The site on Replication factor A protein 3 from Glomeraceae posed a mixed chemical problem. It placed a largely nonpolar loop beside a run of aspartates, so a binder had to cover greasy side chains while satisfying nearby charges and exposed backbone. The binder was a nanobody of 114 residues. All structures and binding effects described here were computed, and none was measured.

Target sequence: MNNKTEPSSPRINFSLLSKYRGQTVRCIGRVLNTTKTDATLETCDRGQVTVHLEPDTTLMPFSNVEVVGRVTTELGIKVYVTYDINDDFDFDFYNSLVKLSQNYPNLFS

Starting nanobody: DVQLQESGGGLVQAGGSLRLSCAASGSLLSYKYVGWWRQAPGKEREFVARIKSDGTAVLADSVKGRFTISIDSAENTLALQMNRLKPEDTAVYYCFARNGKQYWGQGTQVTVSS

The two are predicted to dock like this:
């Protein structure tokens, strides 16, 4: 009876991390710093998220990236894949889309 | 895949200078970022500098004012000018090029003696 559309990974900002604990999400941010295993991203709502990287993944400091990964219990993100994002990315506009997506989840899938 | 080859490493006294070069088999200007990372013994790999094809550069705080990064588009080489070297700059220096996927050189040793 119930037909379910295959879920897509929701796009989130810093404020939404706790809502999606344990789930796979998409998060766009600016890389502030990196270590071998971790990086800090500044999100579109200006929060800071620790992301945990696979051993062969290198993020470019001071670049924009999208990470896809699982929100950890400590409200970091264990990253599965990254995508480079353009330098002229409009974070304020994206944050508005993230907020809108919470009211219309099927439209933003 | 691009092939990257560093040169110019060596032994230098503290306060001295070195210039590293990186030759590439493909156009460096076709990459979004090119630059340098370094790794000291027993430490994690550390970002040093990157430059975009438009000449915009970013350097790590630890090397700002001492290091300069540049691309010579005519010779298709990337350079890192290192001045006022300190023992803490001792590391293997790696050239990299990135456009989604990231490619690394083999590394060149820089040793700064006190």

Numbering ran sequentially along each chain and followed no antibody scheme. In the starting model, binder Y33, R50, F96 and R98 surrounded target M60. Framework residues W37 and F47 lay against target P61, and binder V58 against target F62. Binder R98 and K52 formed salt bridges with target D84 and D87, respectively. Every mutation was made in the binder, and each mutant was built on and compared with the best design so far.

With G100→N in place, predicted binding stayed about level. This CDR3 position only grazed target D84, whether as glycine or asparagine, so the added amide apparently found no useful partner. The starting design was retained.

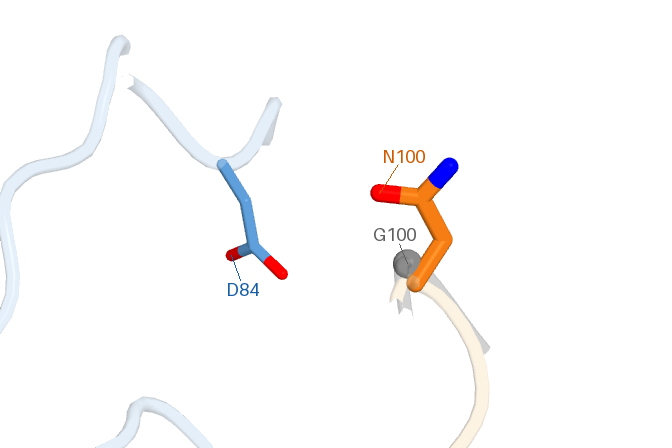
G100→N near target D84, with the old side chain in gray, the new one in orange and target residues in blue. In every panel, a dashed line is a polar contact in that particular model; the text counts only contacts that most of the models share.

Calculations for V58→A/F96→R gave much weaker binding. Binder V58 in CDR2 had rested on target F62, and F96 in CDR3 on target M60. The mutant could not be placed reliably on the target. Shrinking one nonpolar contact and putting a charge into the other plausibly disrupted the hydrophobic patch, although the two effects could not be separated.

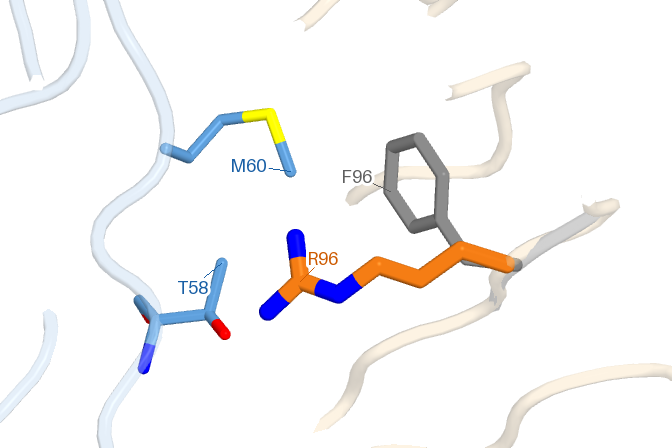
F96→R beside target T58 and M60, with the mutant laid onto the earlier design's pose.

When the binder took on F96→I/Q102→V, its predicted engagement was severely impaired. These CDR3 positions had contacted target M60 and T58, respectively, and the mutant had no dependable binding mode. Both replacements were hydrophobic, but short, β-branched side chains may have lacked the reach of phenylalanine and glutamine.

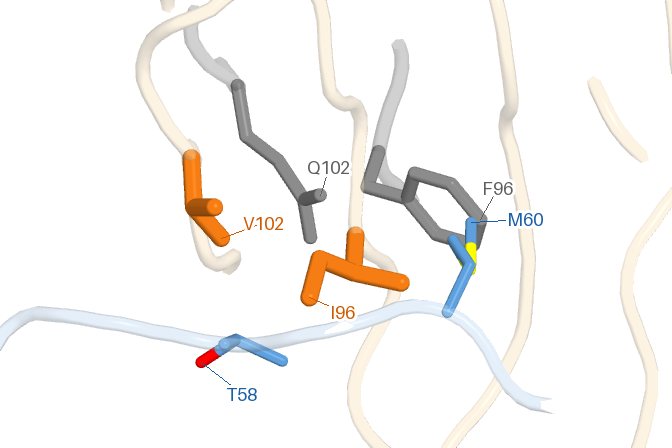
F96→I/Q102→V with target T58 and M60.

The computed verdict on Y31→F/Y33→H/R98→Y/G100→N was reduced binding. In CDR1, binder Y31 had made no steady contact, whereas Y33 had touched target M60 and S63 and hydrogen-bonded to D87. Binder R98 had linked the target's T58 backbone to D84. The mutant's placement was uncertain. Since G100→N alone had been neutral, the changes at 33 and 98 were the likelier causes.

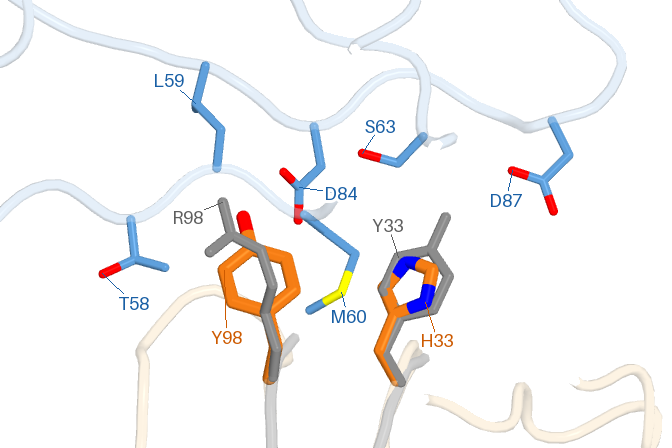
Y33→H/R98→Y laid onto the earlier design's pose, with target T58, M60, D84 and D87.

Bearing K32→L/F96→T/G100→R/Q102→D, the binder was predicted to bind less strongly. Leucine could not reproduce the hydrogen bond from binder K32 in CDR1 to the target's I85 backbone, and threonine offered target M60 less surface than phenylalanine had. The mutant also added charges at 100 and 102, near target D84 and T58. No trustworthy model emerged to distinguish these effects.

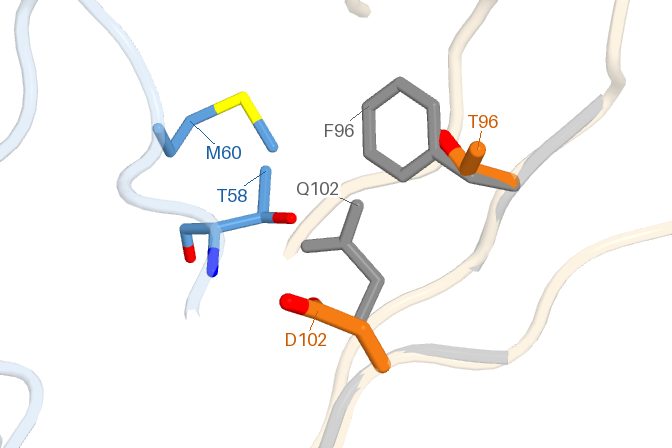
F96→T/Q102→D laid onto the earlier design's pose, beside target T58 and M60.

Y33→H/K52→R/R98→Y/G100→S rendered the binder far less potent in predicted binding, and its position on the target was unresolved. Arginine preserved the charge with which binder K52 in CDR2 had paired with target D87, and position 100 had made little contact. Suspicion again fell on Y33→H and R98→Y, the latter removing the salt bridge to target D84, but neither was isolated.

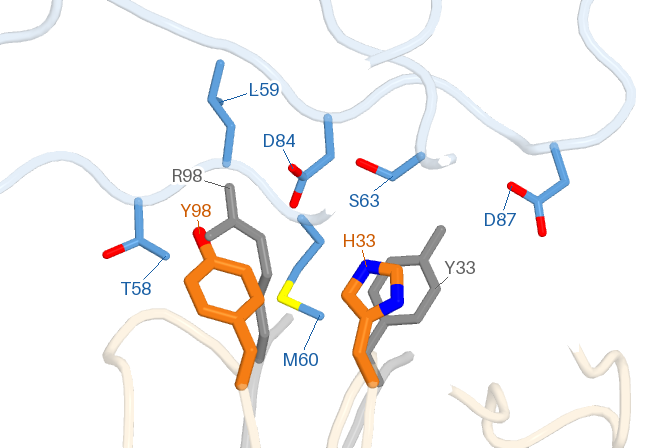
Y33→H/R98→Y with target T58, M60, S63, D84 and D87.

With Q102→Y in place, predicted binding rose. Glutamine had contacted only target T58. Tyrosine kept that contact, reached target M60 and hydrogen-bonded to the L59 backbone, although binder R98 lost its bond to the target's T58 backbone. A ring with a polar tip seemed to suit a loop presenting both nonpolar surface and free backbone. This mutant became the best design so far.

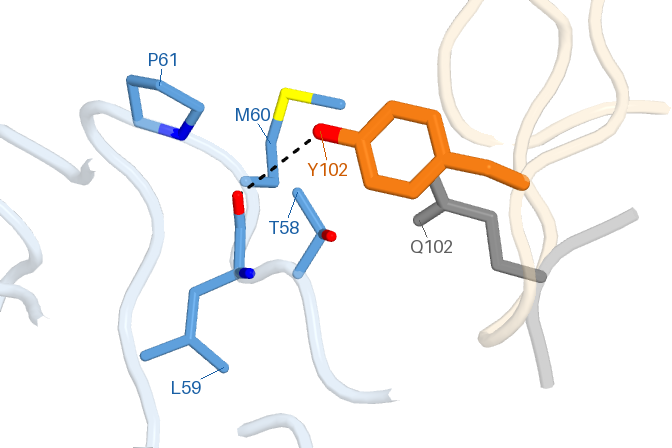
Q102→Y against target T58, L59, M60 and P61.

Calculations for Y33→A/R50→L gave much weaker binding, with no well-defined complex. Both original side chains had flanked target M60. Binder Y33 had also touched target S63, and R50 in CDR2 had hydrogen-bonded to the target's F62 backbone. Alanine removed most of one side chain and leucine could not donate that bond, so the pair probably cost both coverage and polar anchoring.

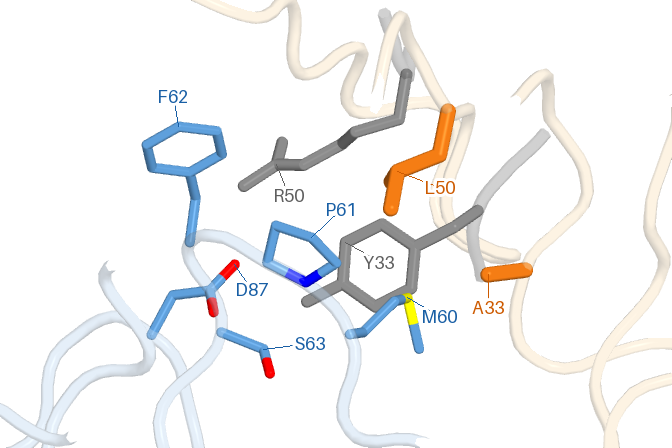
Y33→A/R50→L with target M60, P61, F62, S63 and D87.

When the binder took on R98→W/G100→N, its predicted engagement was enhanced. Tryptophan gave up arginine's salt bridge to target D84 but lay across target L59 and M60 and hydrogen-bonded to T58, as did the backbone of binder N100. Binder K32 took over the pairing with target D84, and R50 gained a bond to the target's P61 backbone. Binder W37 lost contact with target T58, while E44 and Y102 lost their bonds to the target backbone. Broader coverage of the loop, with the aspartate still paired, may have outweighed these losses. Both mutations were carried forward.

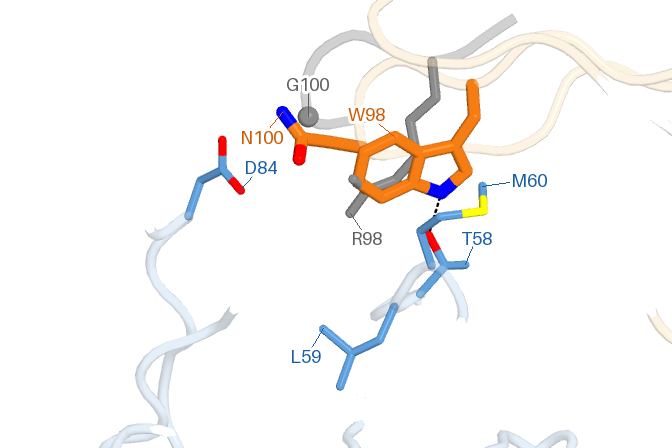
R98→W/G100→N with target T58, L59, M60 and D84.

The computed verdict on Y102→Q was sharply reduced binding. Tyrosine had covered target T58 and M60, and restoring glutamine left no credible docked arrangement. This single mutation suggested that the design containing W98 depended on the second aromatic ring at 102.

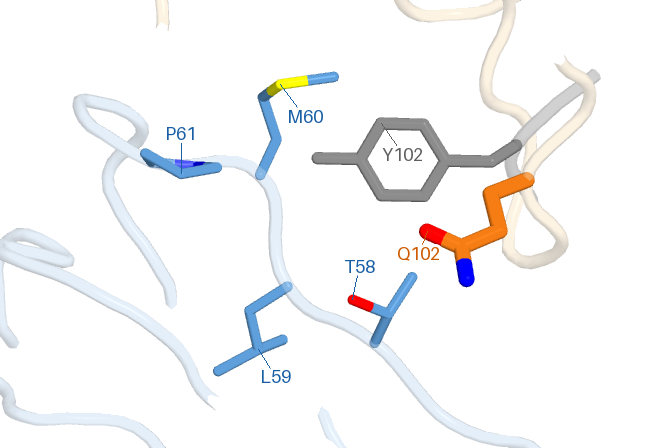
Y102→Q beside target T58, L59, M60 and P61.

Bearing Y33→N, the binder was predicted to bind with about unchanged strength. Asparagine kept the contact with target M60 and lost the one with S63. The ring at 33 therefore appeared dispensable in this arrangement, but the mutation offered no gain and was not kept.

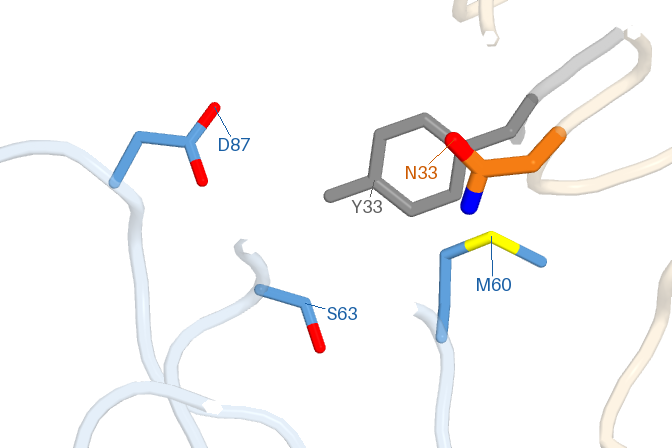
Y33→N with target M60, S63 and D87.

K52→G/D54→N/W98→R/Y102→Q rendered the binder far more potent in predicted binding, and the nanobody shifted on the target. In CDR2, glycine gave up the salt bridge to target D87, while N54 touched D87 where aspartate had made no steady contact. Binder R98 regained its salt bridge to target D84, lay along L59, and hydrogen-bonded to T82 and the T58 backbone. Binder Q102 traded tyrosine's contacts for bonds to the target's D56 and T58 backbone and contact with T57. Binder Y33 gained a bond to the target's N64 backbone and contact with D84, while K32 lost its salt bridge to target D84 and touched N86.

This mutant became the best design so far. It differed from the neutral G100→N mutant only by K52→G/D54→N, which implicated that pair without separating its members. Removing a long side chain and a negative charge near target D87 may have let the binder settle where R98 and Q102 found better partners.

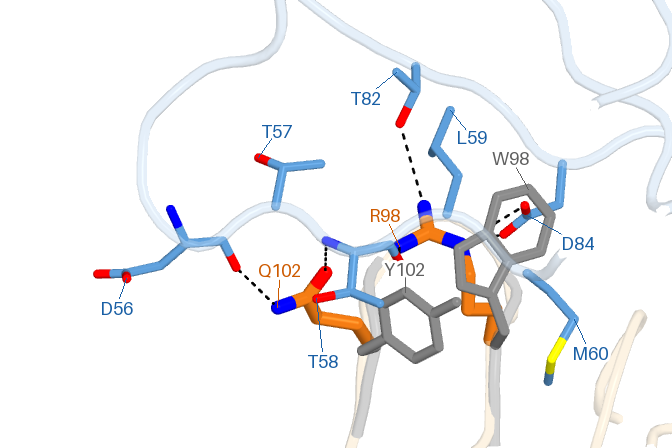
W98→R/Y102→Q with target D56, T57, T58, T82 and D84, the old binder laid onto the new pose.

With R50→E in place, predicted binding fell steeply, and no reliable pose remained. Binder R50 had touched target M60, bonded to the F62 backbone and, in the shifted arrangement, formed a salt bridge with D87. Although it sat near the like-charged target R30, reversing its charge did not help. Glutamate probably repelled target D87 and could not replace arginine as a hydrogen-bond donor.

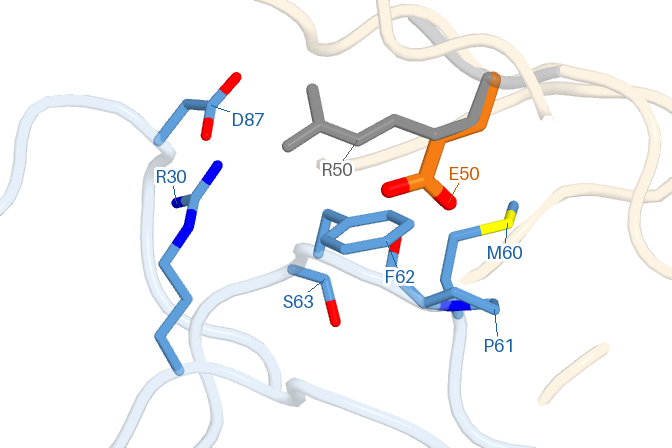
R50→E laid onto the earlier design's pose, with target R30, M60, F62 and D87.

Calculations for V34→F/N54→A/F96→N/Q102→E gave weaker binding. Binder position 34 in CDR1 still only brushed target M60, and A54 touched target D88 instead of D87. N96 retained little of phenylalanine's contact with target T58 and M60, and E102 replaced glutamine's backbone bonds with a hydrogen bond to target T58. Binder R98 gained target M60 but lost L59 and T82, and W37 lost target T58. The changes together appeared to loosen the hold on the loop.

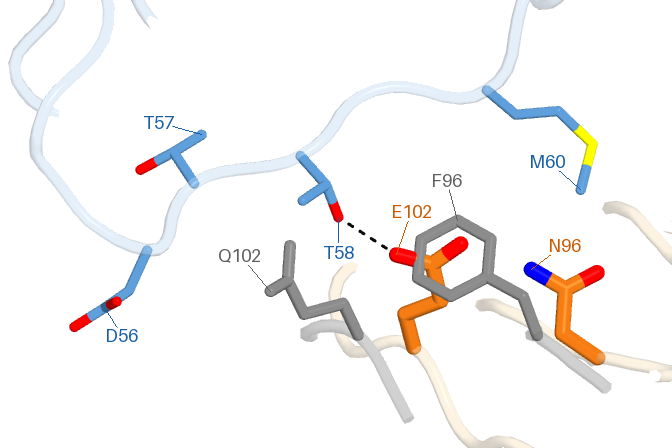
F96→N/Q102→E with target D56, T57, T58 and M60.

When the binder took on Y33→K/V34→I/N54→F/N100→M, its predicted engagement was greatly impaired. Binder Y33 had by then spanned target M60, S63, D84 and D87, bonding to the backbone of N64, I85 and D87. Binder N100 had contacted target Y83 and hydrogen-bonded with D84. Losing these interactions, or placing phenylalanine beside target D87, could have been responsible, but the mutant's pose was too uncertain to tell.

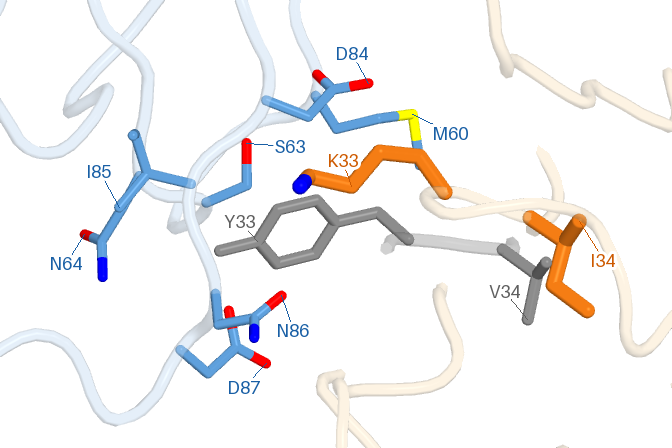
Y33→K/V34→I with target M60, S63, N64, D84, I85 and D87.

The computed verdict on T56→S/R98→S was greatly reduced binding, without a settled pose. Binder T56 in CDR2 had scarcely reached target D87, and its replacement was conservative. The likelier cause was R98→S, since serine was uncharged and too short to connect target T58, T82 and D84.

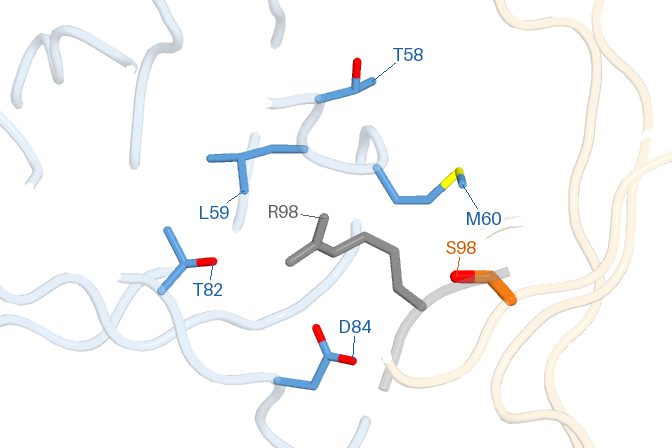
R98→S with target T58, L59, M60, T82 and D84.

Bearing Y33→H/V34→T/N54→D/R98→Y, the binder was predicted to bind far less strongly and could not be positioned with confidence. The mutations replaced the extensively bonded Y33 and R98 and returned a negative charge to position 54, beside target D87. Binder V34 had contributed little direct contact. All three mutants containing Y33→H/R98→Y fared poorly, but the two mutations were never examined apart.

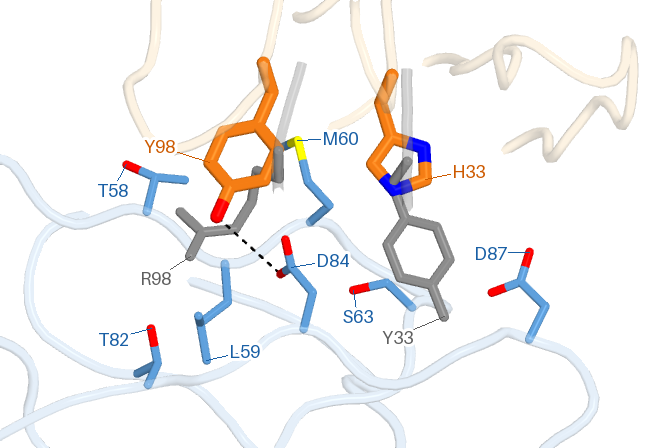
Y33→H/R98→Y with target T58, M60, T82, D84 and D87.

The best design overall was the one produced by K52→G/D54→N/W98→R/Y102→Q. Because positions 98 and 102 had reverted, it differed from the start only by K52→G/D54→N/G100→N. Its interface was modelled with confidence, and its predicted binding was far better than that of the starting nanobody.

Final sequence: DVQLQESGGGLVQAGGSLRLSCAASGSLLSYKYVGWWRQAPGKEREFVARIGSNGTAVLADSVKGRFTISIDSAENTLALQMNRLKPEDTAVYYCFARNNKQYWGQGTQVTVSS

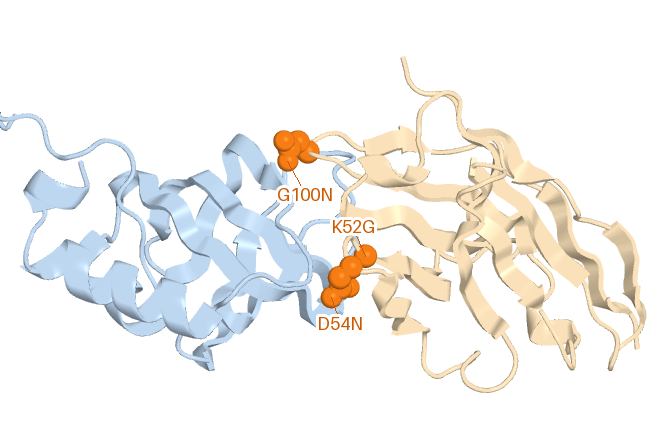
The final complex, with the target in pale blue, the binder in pale orange and side chains differing from the start as orange spheres.

The predictions favored a binder that covered the target's T58–F62 loop with nonpolar side chains, supplied by binder W37, F47, V58 and F96. Every mutant that replaced F96 did worse, though always alongside other mutations. Toward the acidic stretch, the models favored arginine at binder position 50 for target D87 and at 98 for target D84, each also bonding to the loop backbone. Binder Y33, N100 and Q102 extended this polar network, and glycine at 52 with a neutral amide at 54 was favored as a pair.

These preferences depended on context. W98 with Y102 suited the earlier pose, whereas R98 with Q102 suited the better, shifted one, and asparagine at 33 was shown to be tolerated only in the former. The predictions disfavored an acid at binder position 50 and glutamine at 102 alongside W98. Less directly, they also argued against smaller or charged residues at 96, a short side chain at 98 and an acid at 54 facing the target's aspartates.